The starting design is a helical minibinder of 91 residues, modelled against a helix-turn-helix domain-containing protein from Ktedonobacterales. The structures and binding changes described here are predictions of a computational model, not experimental observations.

Target sequence: MAANSTAAIEPTQRFFTIYEAAQILKVSQDTVRRMVRRGQLKCVVITEKIRRIPQEALNELAQKGMNDEKAW

Starting design: SPVSEETVEEFEKEFLKYAEEARELIEGSKNPTYDIVDVAYNVVADLVPEEIADQFLRELNAFVEKNPGTPEEMIKKIKDFGKEFLRRMMQ

Co-folded model of the target and the binder:
Amino acid sequence: MAANSTAAIEPTQRFFTIYEAAQILKVSQDTVRRMVRRGQLKCVVITEKIRRIPQEALNELAQKGMNDEKAW
Amino acid sequence: SPVSEETVEEFEKEFLKYAEEARELIEGSKNPTYDIVDVAYNVVADLVPEEIADQFLRELNAFVEKNPGTPEEMIKKIKDFGKEFLRRMMQ
Repeated sequence: MAANSTAAIEPTQRFFTIYEAAQILKVSQDTVRRMVRRGQLKCVVITEKIRRIPQEALNELAQKGMNDEKAW
Repeated sequence: SPVSEETVEEFEKEFLKYAEEARELIEGSKNPTYDIVDVAYNVVADLVPEEIADQFLRELNAFVEKNPGTPEEMIKKIKDFGKEFLRRMMQ
């Protein structure tokens, strides 16, 4: 039996892979990568070519969407 | 063409360098293949125009879904994939 290679996101997790952020935001990984590249989503550089998305960046993005909706 | 044999050589050199830099992170990762994909994508994105890098990422994602392996196997497979992709873009 092949083991599931993807572990669940822990409730206290503060940093997320591009894949995990995509799951949380309900967008493609490519969308998340483009957002990071364009400065639309903050990231932390772990090694030169590997980025992680801090929880704060996800919270800020979610709050911005809520504020834009309420500006009606 | 914005891609040359020099681009292919630089990709291989930089990809292997940064995959080794990230070796411990990759080995301990929940999703090692996706970290390796990130290394490859970010290397390519520094070497080619955005449109080519976006195409690379789409094809690479499809490739890794069809070609699973251990982290070491995936580094080699993605290296070879990236070189072949870039050579195709030269033409």

The binder's first helix lies against the target's hairpin from Ile46 to Ile50. Its second helix runs through the middle of the site, where Asp35, Asp38 and Asp46 pair with target Arg52, Arg33 and Lys49, respectively. Its third helix faces the target helix bearing Asp30, Arg33, Arg37 and Arg38.

The first trial, p.Leu57Arg in the third helix, makes predicted binding weaker. Leucine rests against target Asp30 and Arg33, whereas with arginine the model cannot place the binder reliably. Repulsion from Arg33 is a plausible cause, but there are no dependable contacts to confirm it.

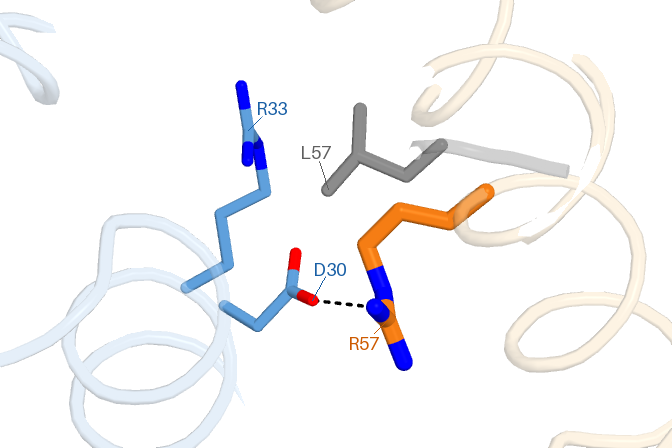
Binder p.Leu57Arg near target Asp30 and Arg33, with the old side chain gray, the new one orange and target residues blue. The close-ups each come from a single predicted structure, whose polar contacts are dashed; the description keeps to bonds found in a majority of the models.

With p.Leu57Asp, predicted binding is stronger, and this design becomes the incumbent. Aspartate stays against target Arg33 and adds a salt bridge to it, which apparently outweighs sitting near the like charge of target Asp30. Binder Arg58 now pairs with that Asp30, while binder Asn42 and Asn61 gain hydrogen bonds to target Arg51 and Gln29, respectively. Binder Ala22 loses contact with target Thr47.

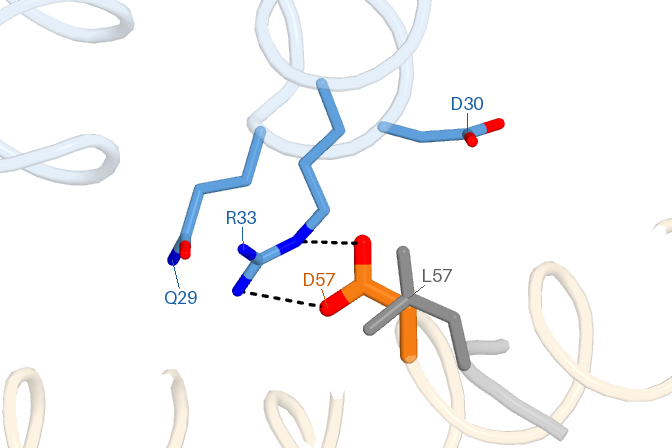
Binder p.Leu57Asp with target Gln29, Asp30 and Arg33.

One turn along the helix, p.Asn61Val leaves predicted binding about the same, so Asn61 stays. The hydrogen bond to target Gln29 gives way to a glancing contact. Either that bond is worth little, or small adjustments around target Asp30 make up for it.

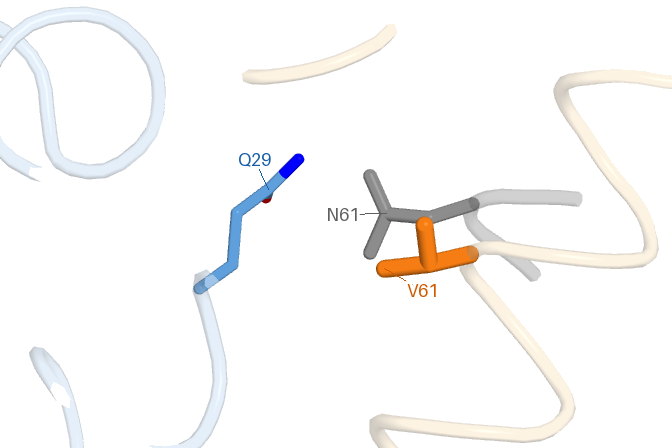
Binder p.Asn61Val beside target Gln29.

In the loop between the first two helices, p.Lys30Tyr weakens predicted binding. Lysine donates a hydrogen bond to target Gln13, but tyrosine finds no lasting partner. The long, flexible amine seems better able to reach the target here than a rigid ring.

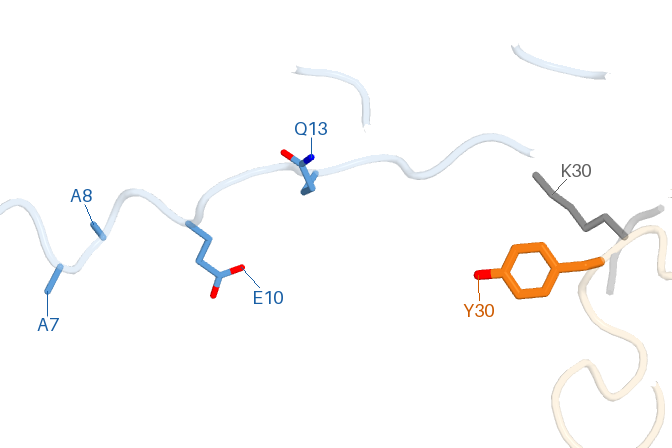
Binder p.Lys30Tyr with target Ala7, Ala8, Glu10 and Gln13.

Predicted binding is weaker with p.Asn42Ser, in the second helix. Serine still touches target Lys49 and hydrogen-bonds to its backbone, but the bond to target Arg51 is gone. Asparagine's longer amide probably matters because it can engage both residues at once.

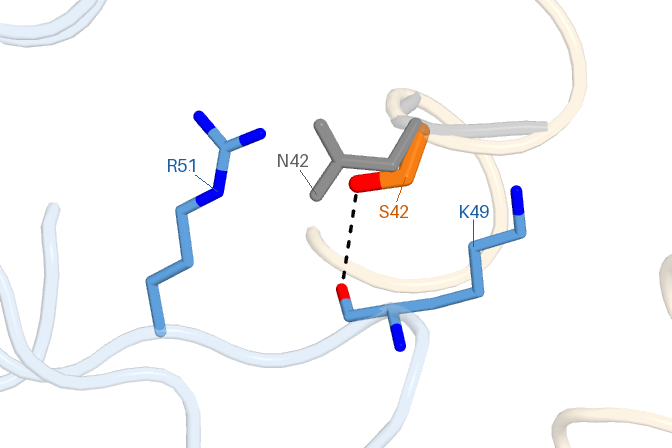
Binder p.Asn42Ser with target Lys49 and Arg51.

The substitution p.Asn61Glu makes no appreciable difference to predicted binding and is not kept. Glutamate hydrogen-bonds to target Gln29, as asparagine does. Its charge finds no salt bridge, which suggests that acidity alone earns little, even on this arginine-rich target.

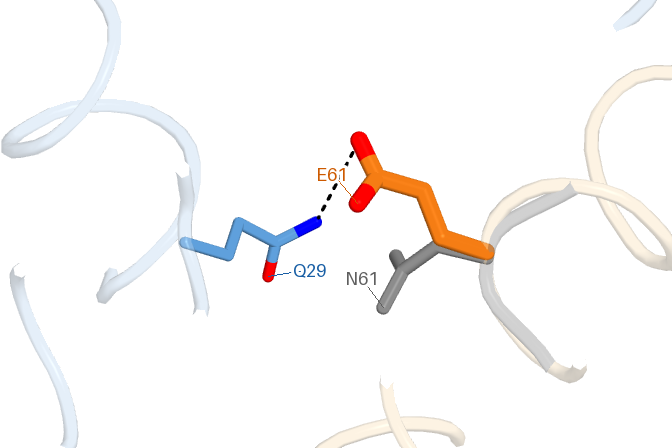
Binder p.Asn61Glu beside target Gln29.

Back on the second helix, p.Val39Trp makes predicted binding far weaker. Valine nestles against target Lys49 and Ile50, while tryptophan only grazes Lys49. Binder Leu25 also parts from target Ile46, and a new salt bridge between binder Asp38 and target Arg51 does not rescue the design. The indole is probably too large for the space against the hairpin.

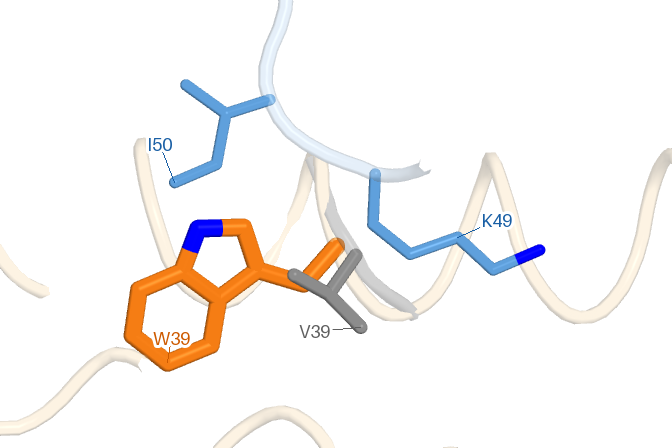
Binder p.Val39Trp with target Lys49 and Ile50.

The loop substitution p.Asn31Lys gives weaker predicted binding. Asparagine brushes target Thr6 and Glu20, but lysine settles on nothing, despite the nearby acid. Binder Glu21 also loses its hydrogen bond to the backbone of target Glu48. These small changes do not clearly explain the result.

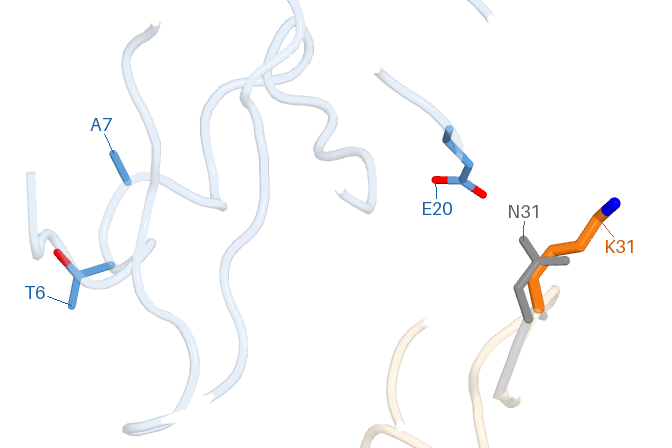
Binder p.Asn31Lys with target Thr6, Ala7 and Glu20.

Predicted binding is essentially unchanged by p.Glu21Lys in the first helix, so Glu21 remains. The hydrogen bond to the backbone of target Glu48 is exchanged for a salt bridge with its side chain, and binder Asp54 gains one with target Arg34. Exposed ion pairs compete with water, which may be why these bring no net benefit.

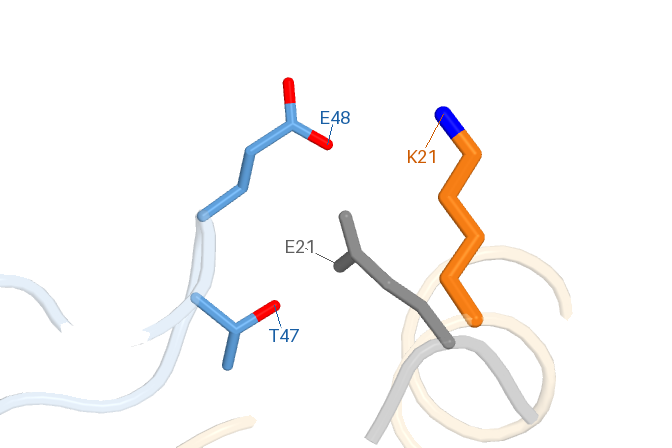
Binder p.Glu21Lys with target Thr47 and Glu48.

Toward the end of the third helix, p.Glu65Asp is neutral for predicted binding and is set aside. Glutamate only skims target Asn4, and the shorter aspartate holds no persistent contact. This position appears to lie at the margin of the site.

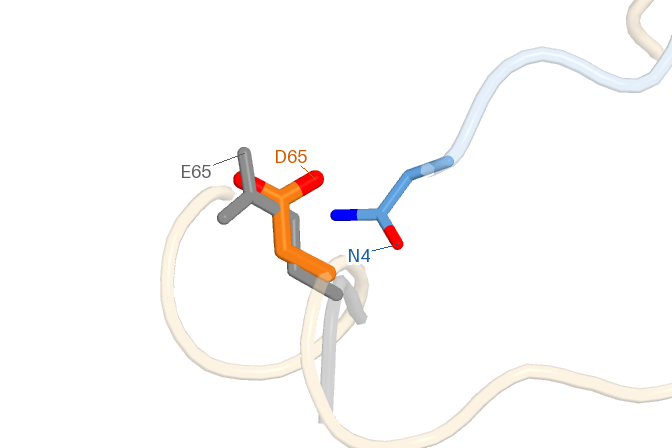
Binder p.Glu65Asp near target Asn4.

With p.Asn31Met, predicted binding stays level and the incumbent stands. Methionine replaces asparagine's faint contacts by leaning on target Tyr19. Any gain may be offset in the first helix, where binder Leu25 loses target Ile46 and a hydrogen bond to target Glu48 passes from binder Glu21 to Tyr18.

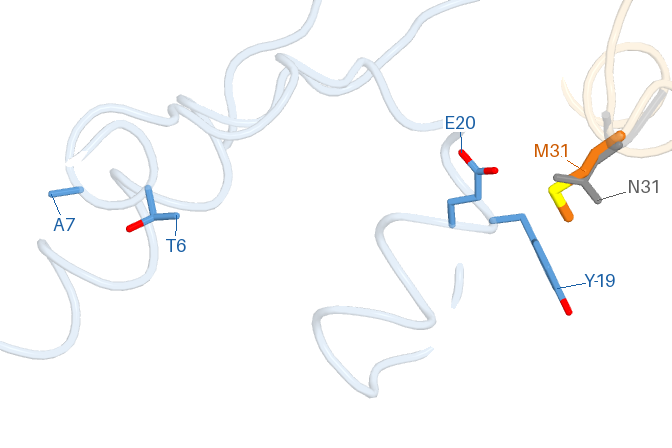
Binder p.Asn31Met with target Thr6, Ala7, Tyr19 and Glu20.

At the same position, p.Asn31Tyr strengthens predicted binding and joins Asp57 in the incumbent. Tyrosine lies against both target Tyr19 and Glu20, and its broad ring plausibly covers this patch better than asparagine, lysine or methionine. Binder Glu21 again loses its bond to target Glu48, so that loss alone is a poor guide to the outcome.

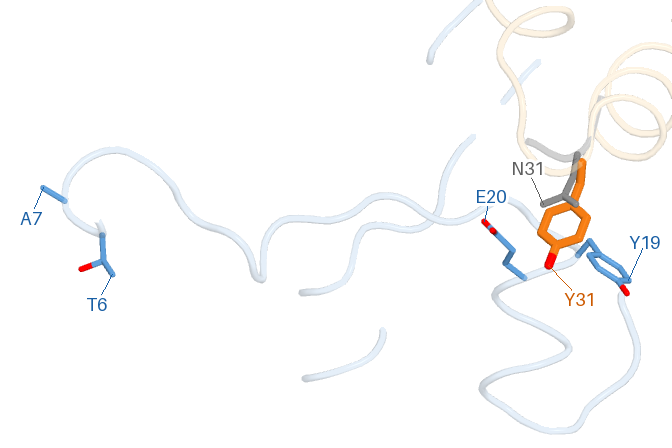
Binder p.Asn31Tyr with target Thr6, Ala7, Tyr19 and Glu20.

Predicted binding is far weaker after p.Val43Phe, in the second helix. Phenylalanine touches target Lys49, as valine does, but the surroundings rearrange. Binder Tyr18 gains contacts with target Thr47, Lys49 and Ile50, while binder Asp35 and Asp38 come away from target Ile50 and Ile18, respectively. The bulky ring probably disturbs the seating of the central helix.

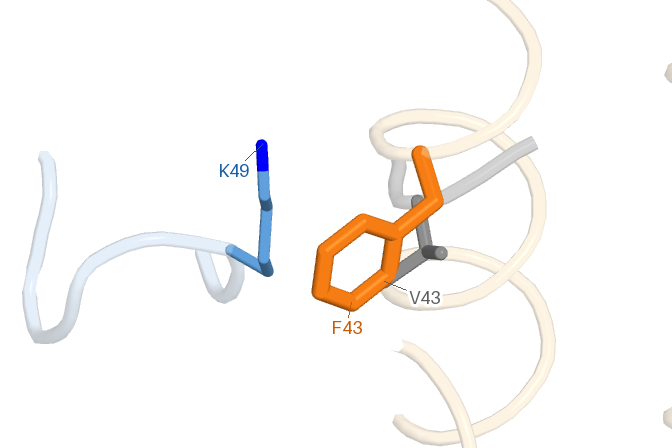
Binder p.Val43Phe beside target Lys49.

Trimming the first helix with p.Leu25Ala yields weaker predicted binding. Leucine makes a hydrophobic contact with target Ile50, whereas alanine manages just a slight touch on target Thr47. A methyl group seems too short to cover the isoleucine.

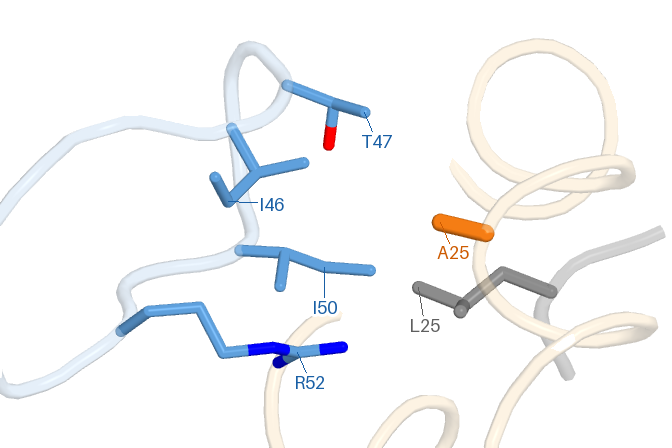
Binder p.Leu25Ala with target Ile46, Thr47, Ile50 and Arg52.

Tried on the incumbent carrying Tyr31, p.Asn61Val makes predicted binding stronger and is carried forward. Valine again gives up the hydrogen bond to target Gln29, but now sits firmly against that residue, while binder Asp38 loses contact with target Ile18. Since the same substitution is neutral without Tyr31, the tyrosine may shift the binder enough for valine to make close contact.

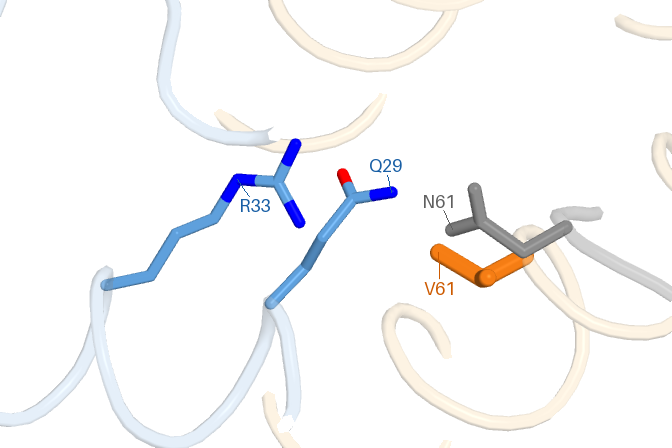
Binder p.Asn61Val with target Gln29 and Arg33.

In the second helix, p.Asp35Asn leads to weaker predicted binding. Aspartate forms a salt bridge with target Arg52 and touches target Ile50, while asparagine retains only a hydrogen bond to Arg52. The side chains are similar in size, so the missing charge is the likely cause.

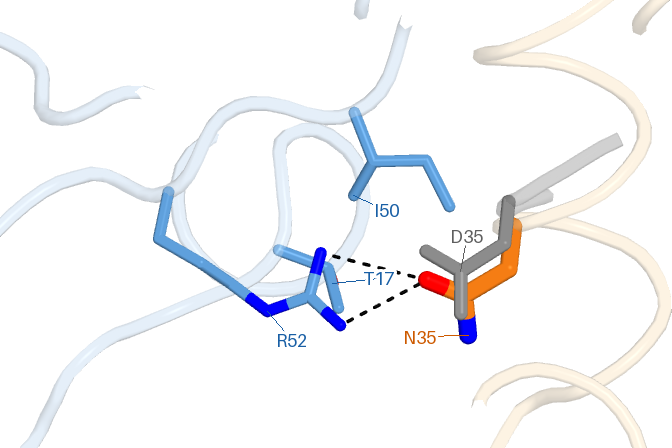
Binder p.Asp35Asn with target Thr17, Ile50 and Arg52.

The best design overall carries p.Asn31Tyr, p.Leu57Asp and p.Asn61Val. Its predicted binding is far stronger than that of the starting design, and its interface is modelled with confidence.

Final design: SPVSEETVEEFEKEFLKYAEEARELIEGSKYPTYDIVDVAYNVVADLVPEEIADQFDRELVAFVEKNPGTPEEMIKKIKDFGKEFLRRMMQ

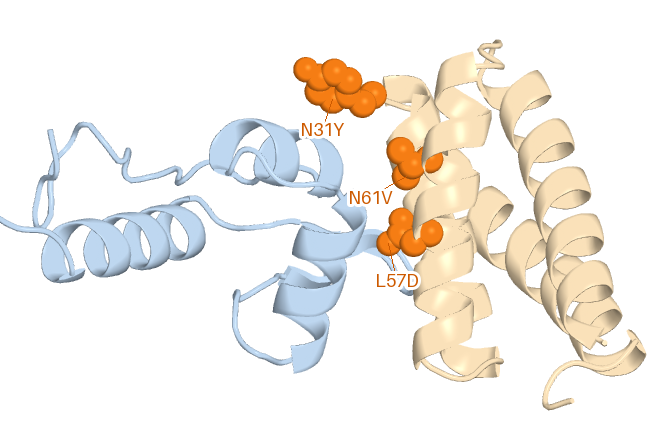
The whole final complex, with the target pale blue, the binder pale orange and side chains that differ from the start as orange spheres.

The predictions favor a binder that puts acids directly against the target's basic residues, notably Asp57 at target Arg33 and Asp35 at target Arg52. Binder Asp38, Asp46, Glu50 and Asp54 extend this pattern, though none is tested by substitution. Along the target's hairpin, the preference is for a close fit: compact valines at binder positions 39 and 43, a leucine at 25 to reach target Ile50, and an asparagine at 42 to link target Lys49 and Arg51.

Beyond that core, the predictions favor tyrosine at binder position 31 over target Tyr19 and Glu20 and, with it in place, valine at 61 against target Gln29. Lysine does better than tyrosine at binder position 30, while 21 and 65 tolerate the changes tried. The choices to avoid in the binder are a positive charge at 57 or 31, loss of the charge at 35, shortened side chains at 25 or 42 and, above all, large aromatic rings at 39 or 43.